Tuning a minibinder against an L,D-transpeptidase domain

A surface that mixes aromatic rings, amides and positive charges asks a binder to cover nonpolar patches while finding partners for the polar groups it takes out of water. This site, on the L,D-transpeptidase catalytic domain of Catalinimonas alkaloidigena, spreads such groups over loops and a short helical stretch. The binder is a helical protein of 89 residues. Every structure and every effect on binding here comes from computational prediction, not measurement.

Target sequence: MVLLWGWSACTSPTTEQTGRPSSTHPPAVHATVPPTLSRLCDSLHLTPEQLRIVVTKSQYTLTVWHDSLALRGYDVVFGANPVDDKLRQGDHCTPEGTFRVKSKYPHAKWSYFIWLDYPTDDSWRKHRRAKLEGRIPPEAEIGGEIGIHGVPKGYDHAIRYKQNWTQGCVSMTTADLEDLYAVVTEGMLLEIKH

Starting binder: NGLTEEDREKYLKEFLKMSKKQYELAGLSEEDVKEIVKNISAQQVKEMVSLHDLPYEAVMESTSDEKEREELMLAHFKQLLEGFMKANQ

The two are predicted to dock like this:
Amino acid sequence: MVLLWGWSACTSPTTEQTGRPSSTHPPAVHATVPPTLSRLCDSLHLTPEQLRIVVTKSQYTLTVWHDSLALRGYDVVFGANPVDDKLRQGDHCTPEGTFRVKSKYPHAKWSYFIWLDYPTDDSWRKHRRAKLEGRIPPEAEIGGEIGIHGVPKGYDHAIRYKQNWTQGCVSMTTADLEDLYAVVTEGMLLEIKH
Amino acid sequence: NGLTEEDREKYLKEFLKMSKKQYELAGLSEEDVKEIVKNISAQQVKEMVSLHDLPYEAVMESTSDEKEREELMLAHFKQLLEGFMKANQ
């Protein structure tokens, strides 16, 4: 049986047998519910200006950092081509690079939208080089309106099943987005990498 | 709220009906799709049905080109199956 992408069955990890912990393992009280990002910032006396966001496309993660400390991680999904860097409108890629939050607002369909400053100067350099090298058509447009947003109501399982459903935006569950949205401010640094 | 084997068959039938254009574009028969998803649970088949309708609104409506539309439909179907198969590892 073969799918279009030359399906090989995903590797099943074998031999993960239950390593029952000994009776000396106390209950993991703090493992039940992670603190909200707001509570973490309050307890550590951090302001949004001290935070940065790192999105790692190959791991389907968005992590909020202060210096070398990972404060909170979230599961995310991307555009329909989640592997390649965005070079033009219509390639359904999520752009890689360094961005800043341009603004944020509530969104009727996706709960909230955190708008990024794509295209940046670096975005334009990649776009023009791609045209020069013949990788995209000379008439291609660079695109815009890239951000972080939720899923439609009732569709959080799209994130669980890694459904890359956007044109290039980063998408996350409604609850995770609400947690992030409460802290994100204009100018916050964001890196999206492979 | 345990779903029965009868429920699984109901949702699988619905999934096969709604995905017919996509799996034919992939060169697959109905029997091929049944084999691919044979080990996912009734609950997961129900979730697969709901995710088939996940709106690509901005993506699908941004192109009128039939070839691009078919490529997007195929990509959607491929990642849908891949997401559920990977979740059962």

The binder initially meets the target through E47, S50, L51, L54, V59 and S62 of its helix 3, and L72, Q79, F84 and A87 of its helix 4. Each round makes a change to the reference, the best design so far, and is judged against it.

Does E47P, in binder helix 3, raise, lower or preserve predicted binding? It lowers it sharply. Binder E47 lies against target H157 and Y161, hydrogen bonds to Y161 and forms a salt bridge with R160. With proline, no reliable binding pose emerges. Proline removes the carboxylate and also disrupts helical hydrogen bonding, so either effect could be responsible.

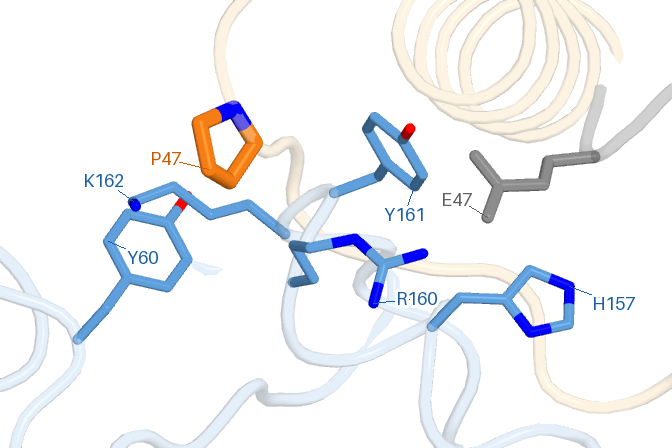
E47P near target H157, R160 and Y161, with the old side chain gray, the new one orange and target residues blue. Here and below, any dashes link polar atoms that lie close in one sampled model; the text follows the consensus of the predictions, so the two can differ.

How does predicted affinity respond to L80Y, in binder helix 4? It falls. Leucine and tyrosine alike only graze target Q163, but the binder shifts, and its L51 leaves target Y161 for Y155. The larger ring may unsettle the way the helices sit on the site.

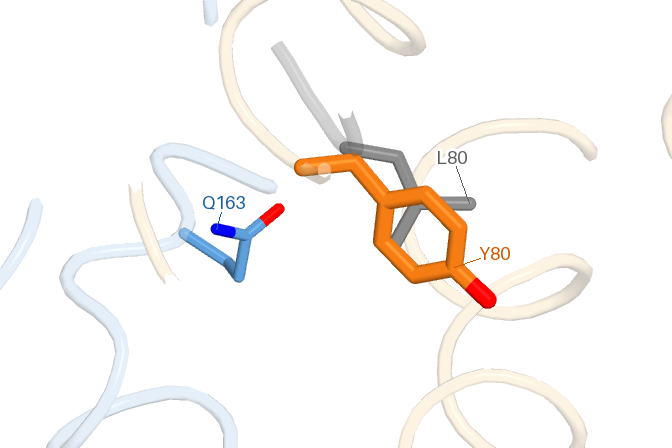
L80Y beside target Q163.

Where does K78P, in binder helix 4, stand relative to the reference in predicted binding? Far behind. Binder K78 has no lasting contact with the target, yet the variant cannot be placed with confidence. Proline probably distorts the helix right beside binder Q79, which hydrogen bonds with target Q163 and N164.

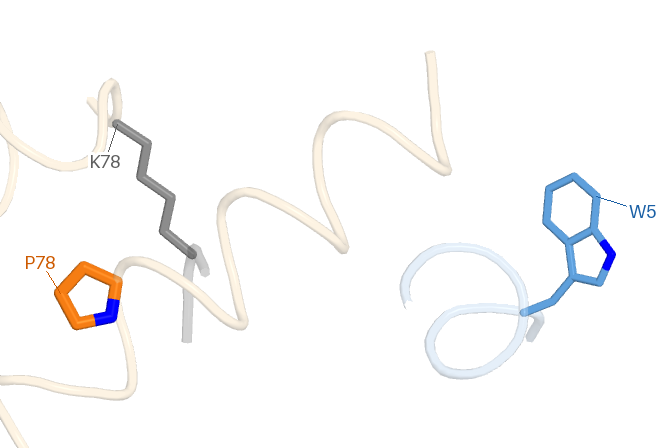
K78P with target W5.

Is Y56Q, in binder helix 3, expected to leave the target bound more firmly? Yes, more firmly, and this variant becomes the reference. Neither residue touches the target steadily. As the pose shifts, binder S62 loses its hydrogen bond to target Q167, and binder Q79 stops packing against target Q163. These contacts do not explain the gain.

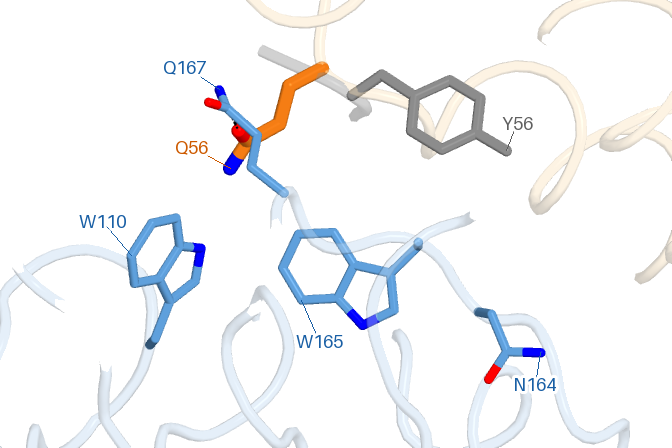
Y56Q with target W110, N164, W165 and Q167.

Is the L51H variant, changed in binder helix 3, predicted to bind worse than the reference? Yes, far worse. Binder L51 nestles among target H157, A158 and Y161, whereas the histidine variant has no dependable pose. A patch made of two rings and a methyl group likely suits a hydrophobic side chain better than a polar ring that needs hydrogen bond partners.

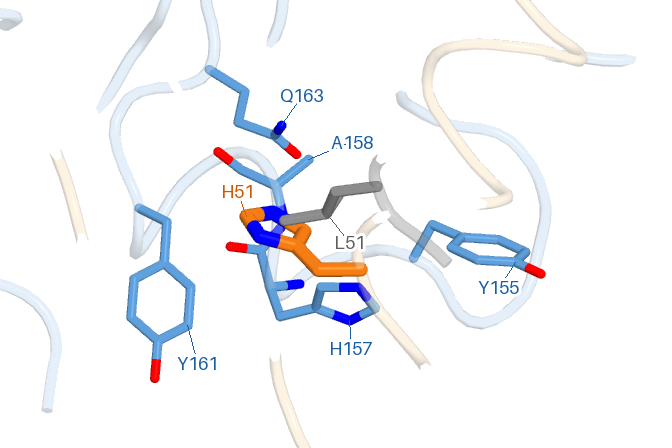
L51H with target Y155, H157, A158, Y161 and Q163.

Does L72D, in binder helix 4, raise, lower or preserve modelled binding? It lowers it greatly. Leucine rests against target H92, while aspartate hardly reaches it and the binder moves. A short, charged side chain is costly to take out of water and seems a poor cover for this ring.

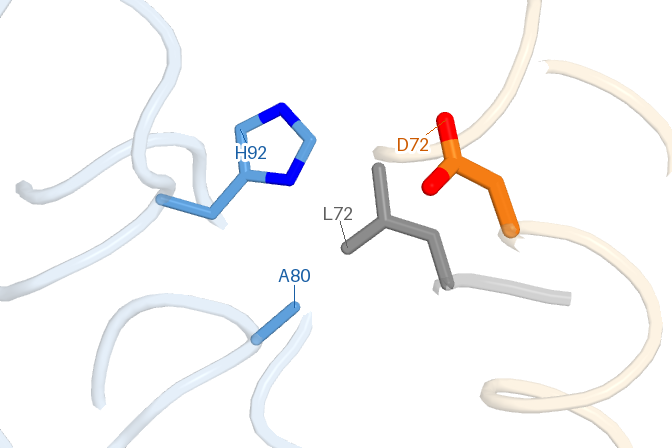
L72D with target A80 and H92.

What happens to predicted affinity with L80Q, in binder helix 4? It falls steeply. Glutamine packs against target Q163, which leucine only brushes, and in the shifted pose binder L51 and S62 gain contacts with target Q163 and H92, respectively. Added contacts evidently do not guarantee improvement. The leucine's hydrophobic bulk may instead support the binder's own fold.

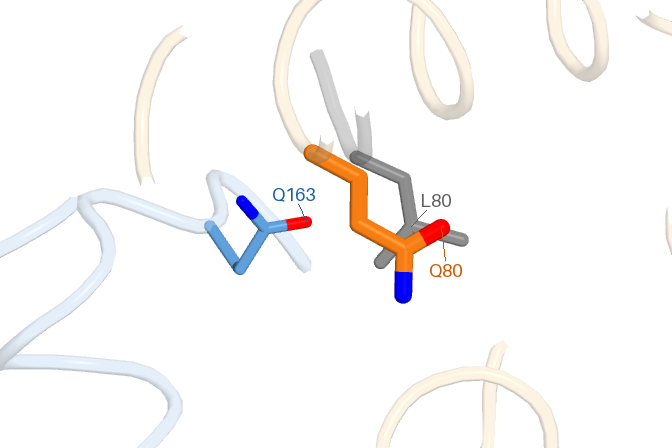
L80Q beside target Q163.

Where does V59T, in binder helix 3, stand in predicted binding? About level with the reference, which stays as it is. Binder V59 touches target H92 in the starting design but has no steady contact in the current reference, and neither does threonine. The pose shifts and binder Q79 again packs against target Q163, with no clear benefit. Similar size and branching may make the swap easy to tolerate.

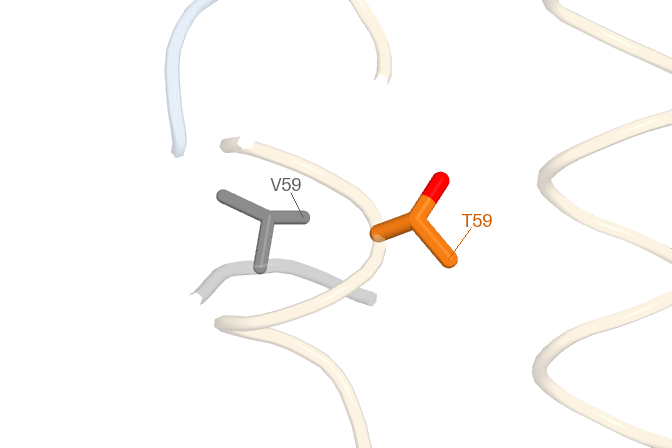
V59T, with no target residue near enough to draw.

Is E47S, in binder helix 3, expected to hold the target more firmly than the reference does? No, much less firmly. Serine only skims target H157 and Y161, losing the salt bridge to R160 and the hydrogen bond to Y161. Binder L51 also slips off target Y161, and new contacts from binder S50 to target Y155 and binder L80 to target Q163 do not compensate. This suggests that the earlier proline result involves more than backbone strain.

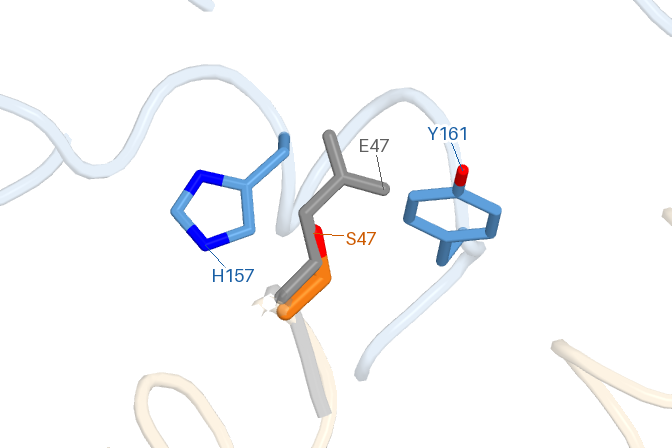
E47S with target H157 and Y161.

Is the E47K variant, at the same position, predicted to bind worse than the reference? Yes, far worse. In a shifted pose, lysine still lies against target H157 and Y161, but makes neither of glutamate's polar bonds and brings a positive charge near target R160. Proline, serine and lysine all lack the carboxylate, which points to that group as the important feature.

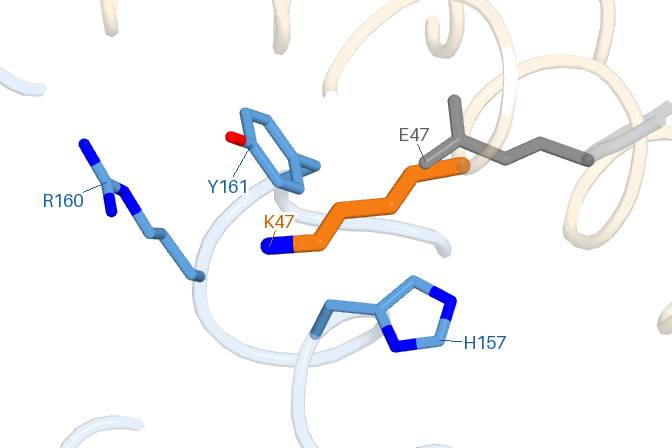
E47K with target H157, R160 and Y161.

Does S50R, in binder helix 3, raise, lower or preserve predicted binding? It lowers it severely. Serine hydrogen bonds to target H157, and with arginine no trustworthy pose is found. A long, charged side chain probably cannot fit where the small hydroxyl does.

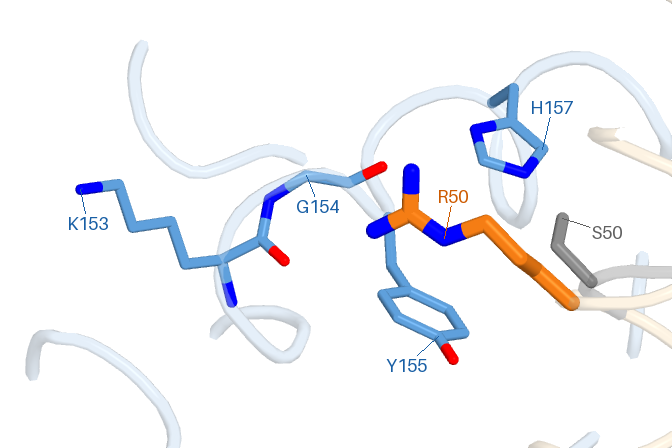
S50R with target K153, G154, Y155 and H157.

How does predicted affinity respond to L80S, in binder helix 4? It falls a long way. Serine, like leucine, scarcely meets target Q163, but the pose shifts and binder Q79 loses its backbone hydrogen bond with that residue. Polar serine and glutamine both cost more than tyrosine does against its earlier reference, consistent with a need for hydrophobic bulk of about leucine's size.

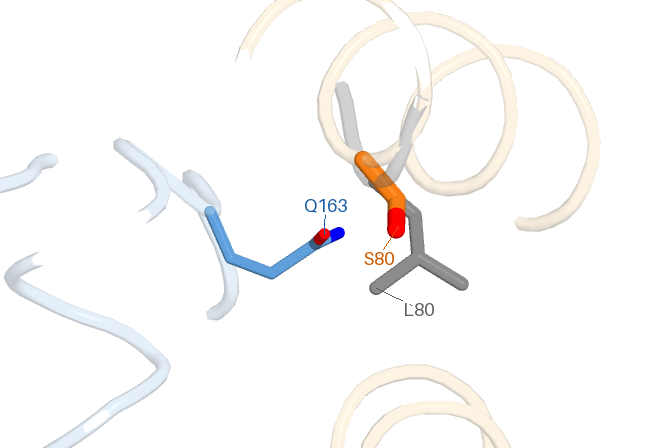
L80S beside target Q163.

Where does A87L, in binder helix 4, stand in computed binding? Behind the reference. Both alanine and leucine lean on target Y161, but the binder settles differently with leucine. A methyl group may already fill the available space, leaving extra bulk to nudge the helix aside.

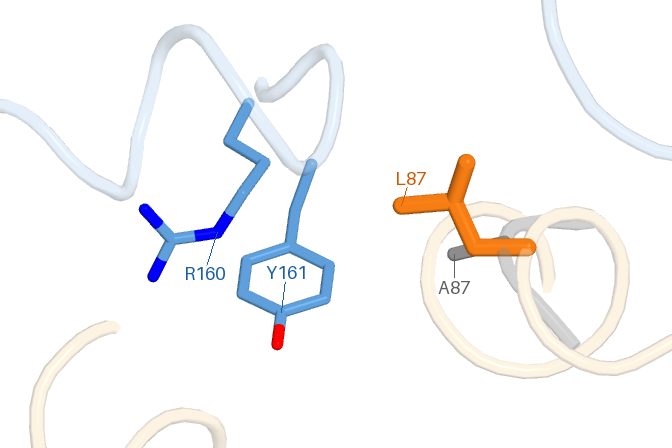
A87L with target R160 and Y161.

Is L72M, in binder helix 4, expected to leave the target bound more firmly? No, about as firmly, and the change is not kept. Methionine preserves the packing against target H92, while binder Q79 picks up packing with target Q163 in a shifted pose. Set beside aspartate, this suggests that the position needs nonpolar reach more than an exact shape.

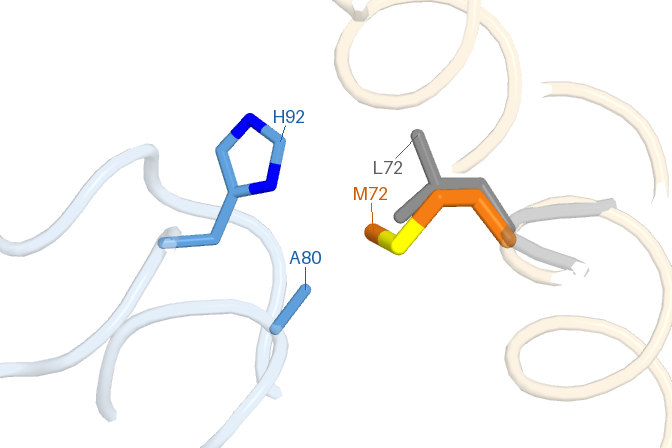
L72M with target A80 and H92.

Is the A58T variant, changed in binder helix 3, predicted to bind worse than the reference? No, it is better, and A58T joins Y56Q in the reference. Alanine hardly reaches target Q167, whereas threonine packs against it. The pose adjusts, adding a salt bridge from binder E57 to target K109, a hydrogen bond from binder H76 to the backbone of target N164, and packing between binder L80 and target Q163. The gain may come from the larger side chain, the repositioning or both.

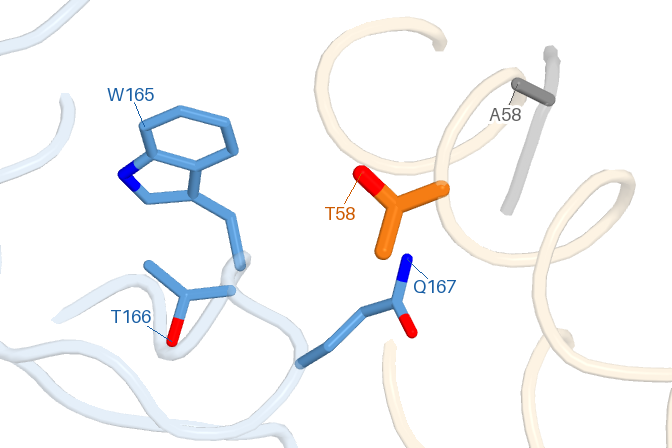
A58T with target W165, T166 and Q167.

Does R69Q, in binder helix 4, raise, lower or preserve modelled binding? It lowers it. Neither residue has a steady target contact, but the pose shifts. Binder E57 trades its salt bridge with target K109 for contacts with W110 and H149, and binder H76 loses its packing with target A80 and its hydrogen bond to N164. The effect appears indirect, perhaps because arginine helps hold the binder's helices in place.

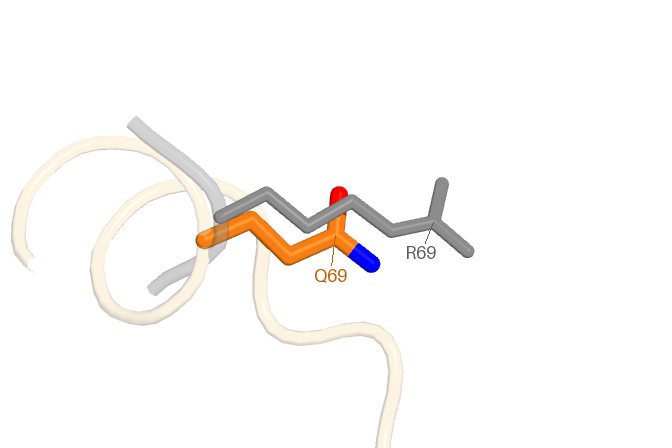
R69Q, with no target residue near enough to draw.

What happens to predicted affinity with P55H, in binder helix 3? It rises, and the change is carried forward. Proline only grazes target W165, while histidine packs against it and hydrogen bonds to target Q163. Binder S50 gains packing with target Y155, and binder E61 replaces E57 as the partner of target K109, although binder H76 and Q79 lose hydrogen bonds to the target backbone. A ring that can also hydrogen bond plausibly suits this spot beside a tryptophan and an amide.

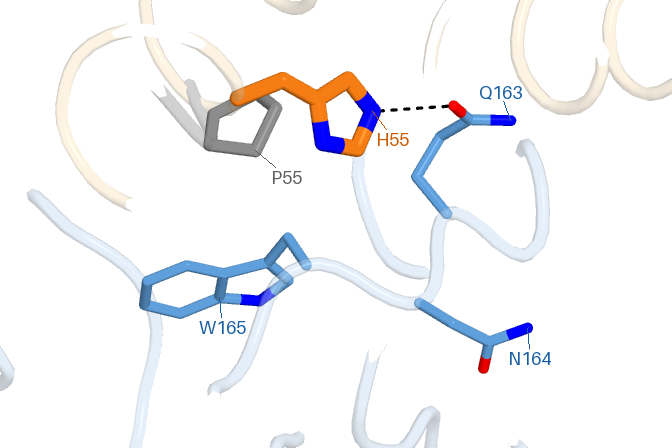
P55H with target Q163, N164 and W165.

Where does Q44E, in binder helix 3, stand in predicted binding? Roughly level with the reference, so it is not kept. Glutamine just brushes target Y161, and glutamate hydrogen bonds to it. At the edge of an interface, such a bond may do little more than replace one with water.

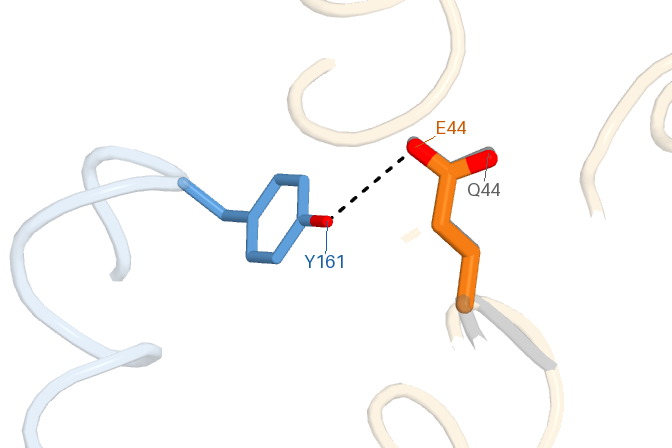
Q44E beside target Y161.

The best design overall carries P55H+Y56Q+A58T. It is predicted to bind far better than the start, and its interface is modelled with confidence.

Final binder: NGLTEEDREKYLKEFLKMSKKQYELAGLSEEDVKEIVKNISAQQVKEMVSLHDLHQETVMESTSDEKEREELMLAHFKQLLEGFMKANQ

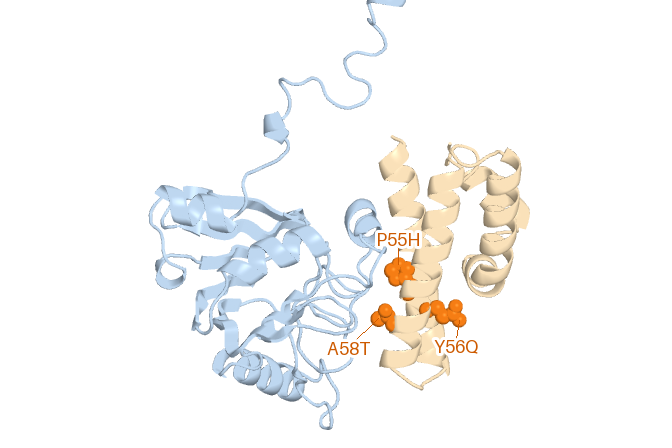
The final complex, with the target pale blue, the binder pale orange and the side chains of P55H+Y56Q+A58T as orange spheres.

The predictions favor a binder anchored on the target's helical stretch from H157 to Y161. On the binder, that means glutamate at 47 for target R160 and Y161, a small hydrogen bonding residue at 50, leucine at 51, and a small side chain at 87, which joins F84 against target Y161. Along the loops, they favor leucine or methionine at 72 for target H92, and histidine at 55 for target Q163 and W165. Binder L54 and Q79 also contact the loops, though they, like F84, are never varied.

The predictions also favor glutamine at binder position 56, threonine at 58, arginine at 69 and leucine at 80, possibly through the fold or pose, since none is a steady contact in the final complex. They disfavor losing the carboxylate at 47, placing proline at 47 or 78, adding bulk at 50 or 87, and putting polar side chains at 51, 72 or 80.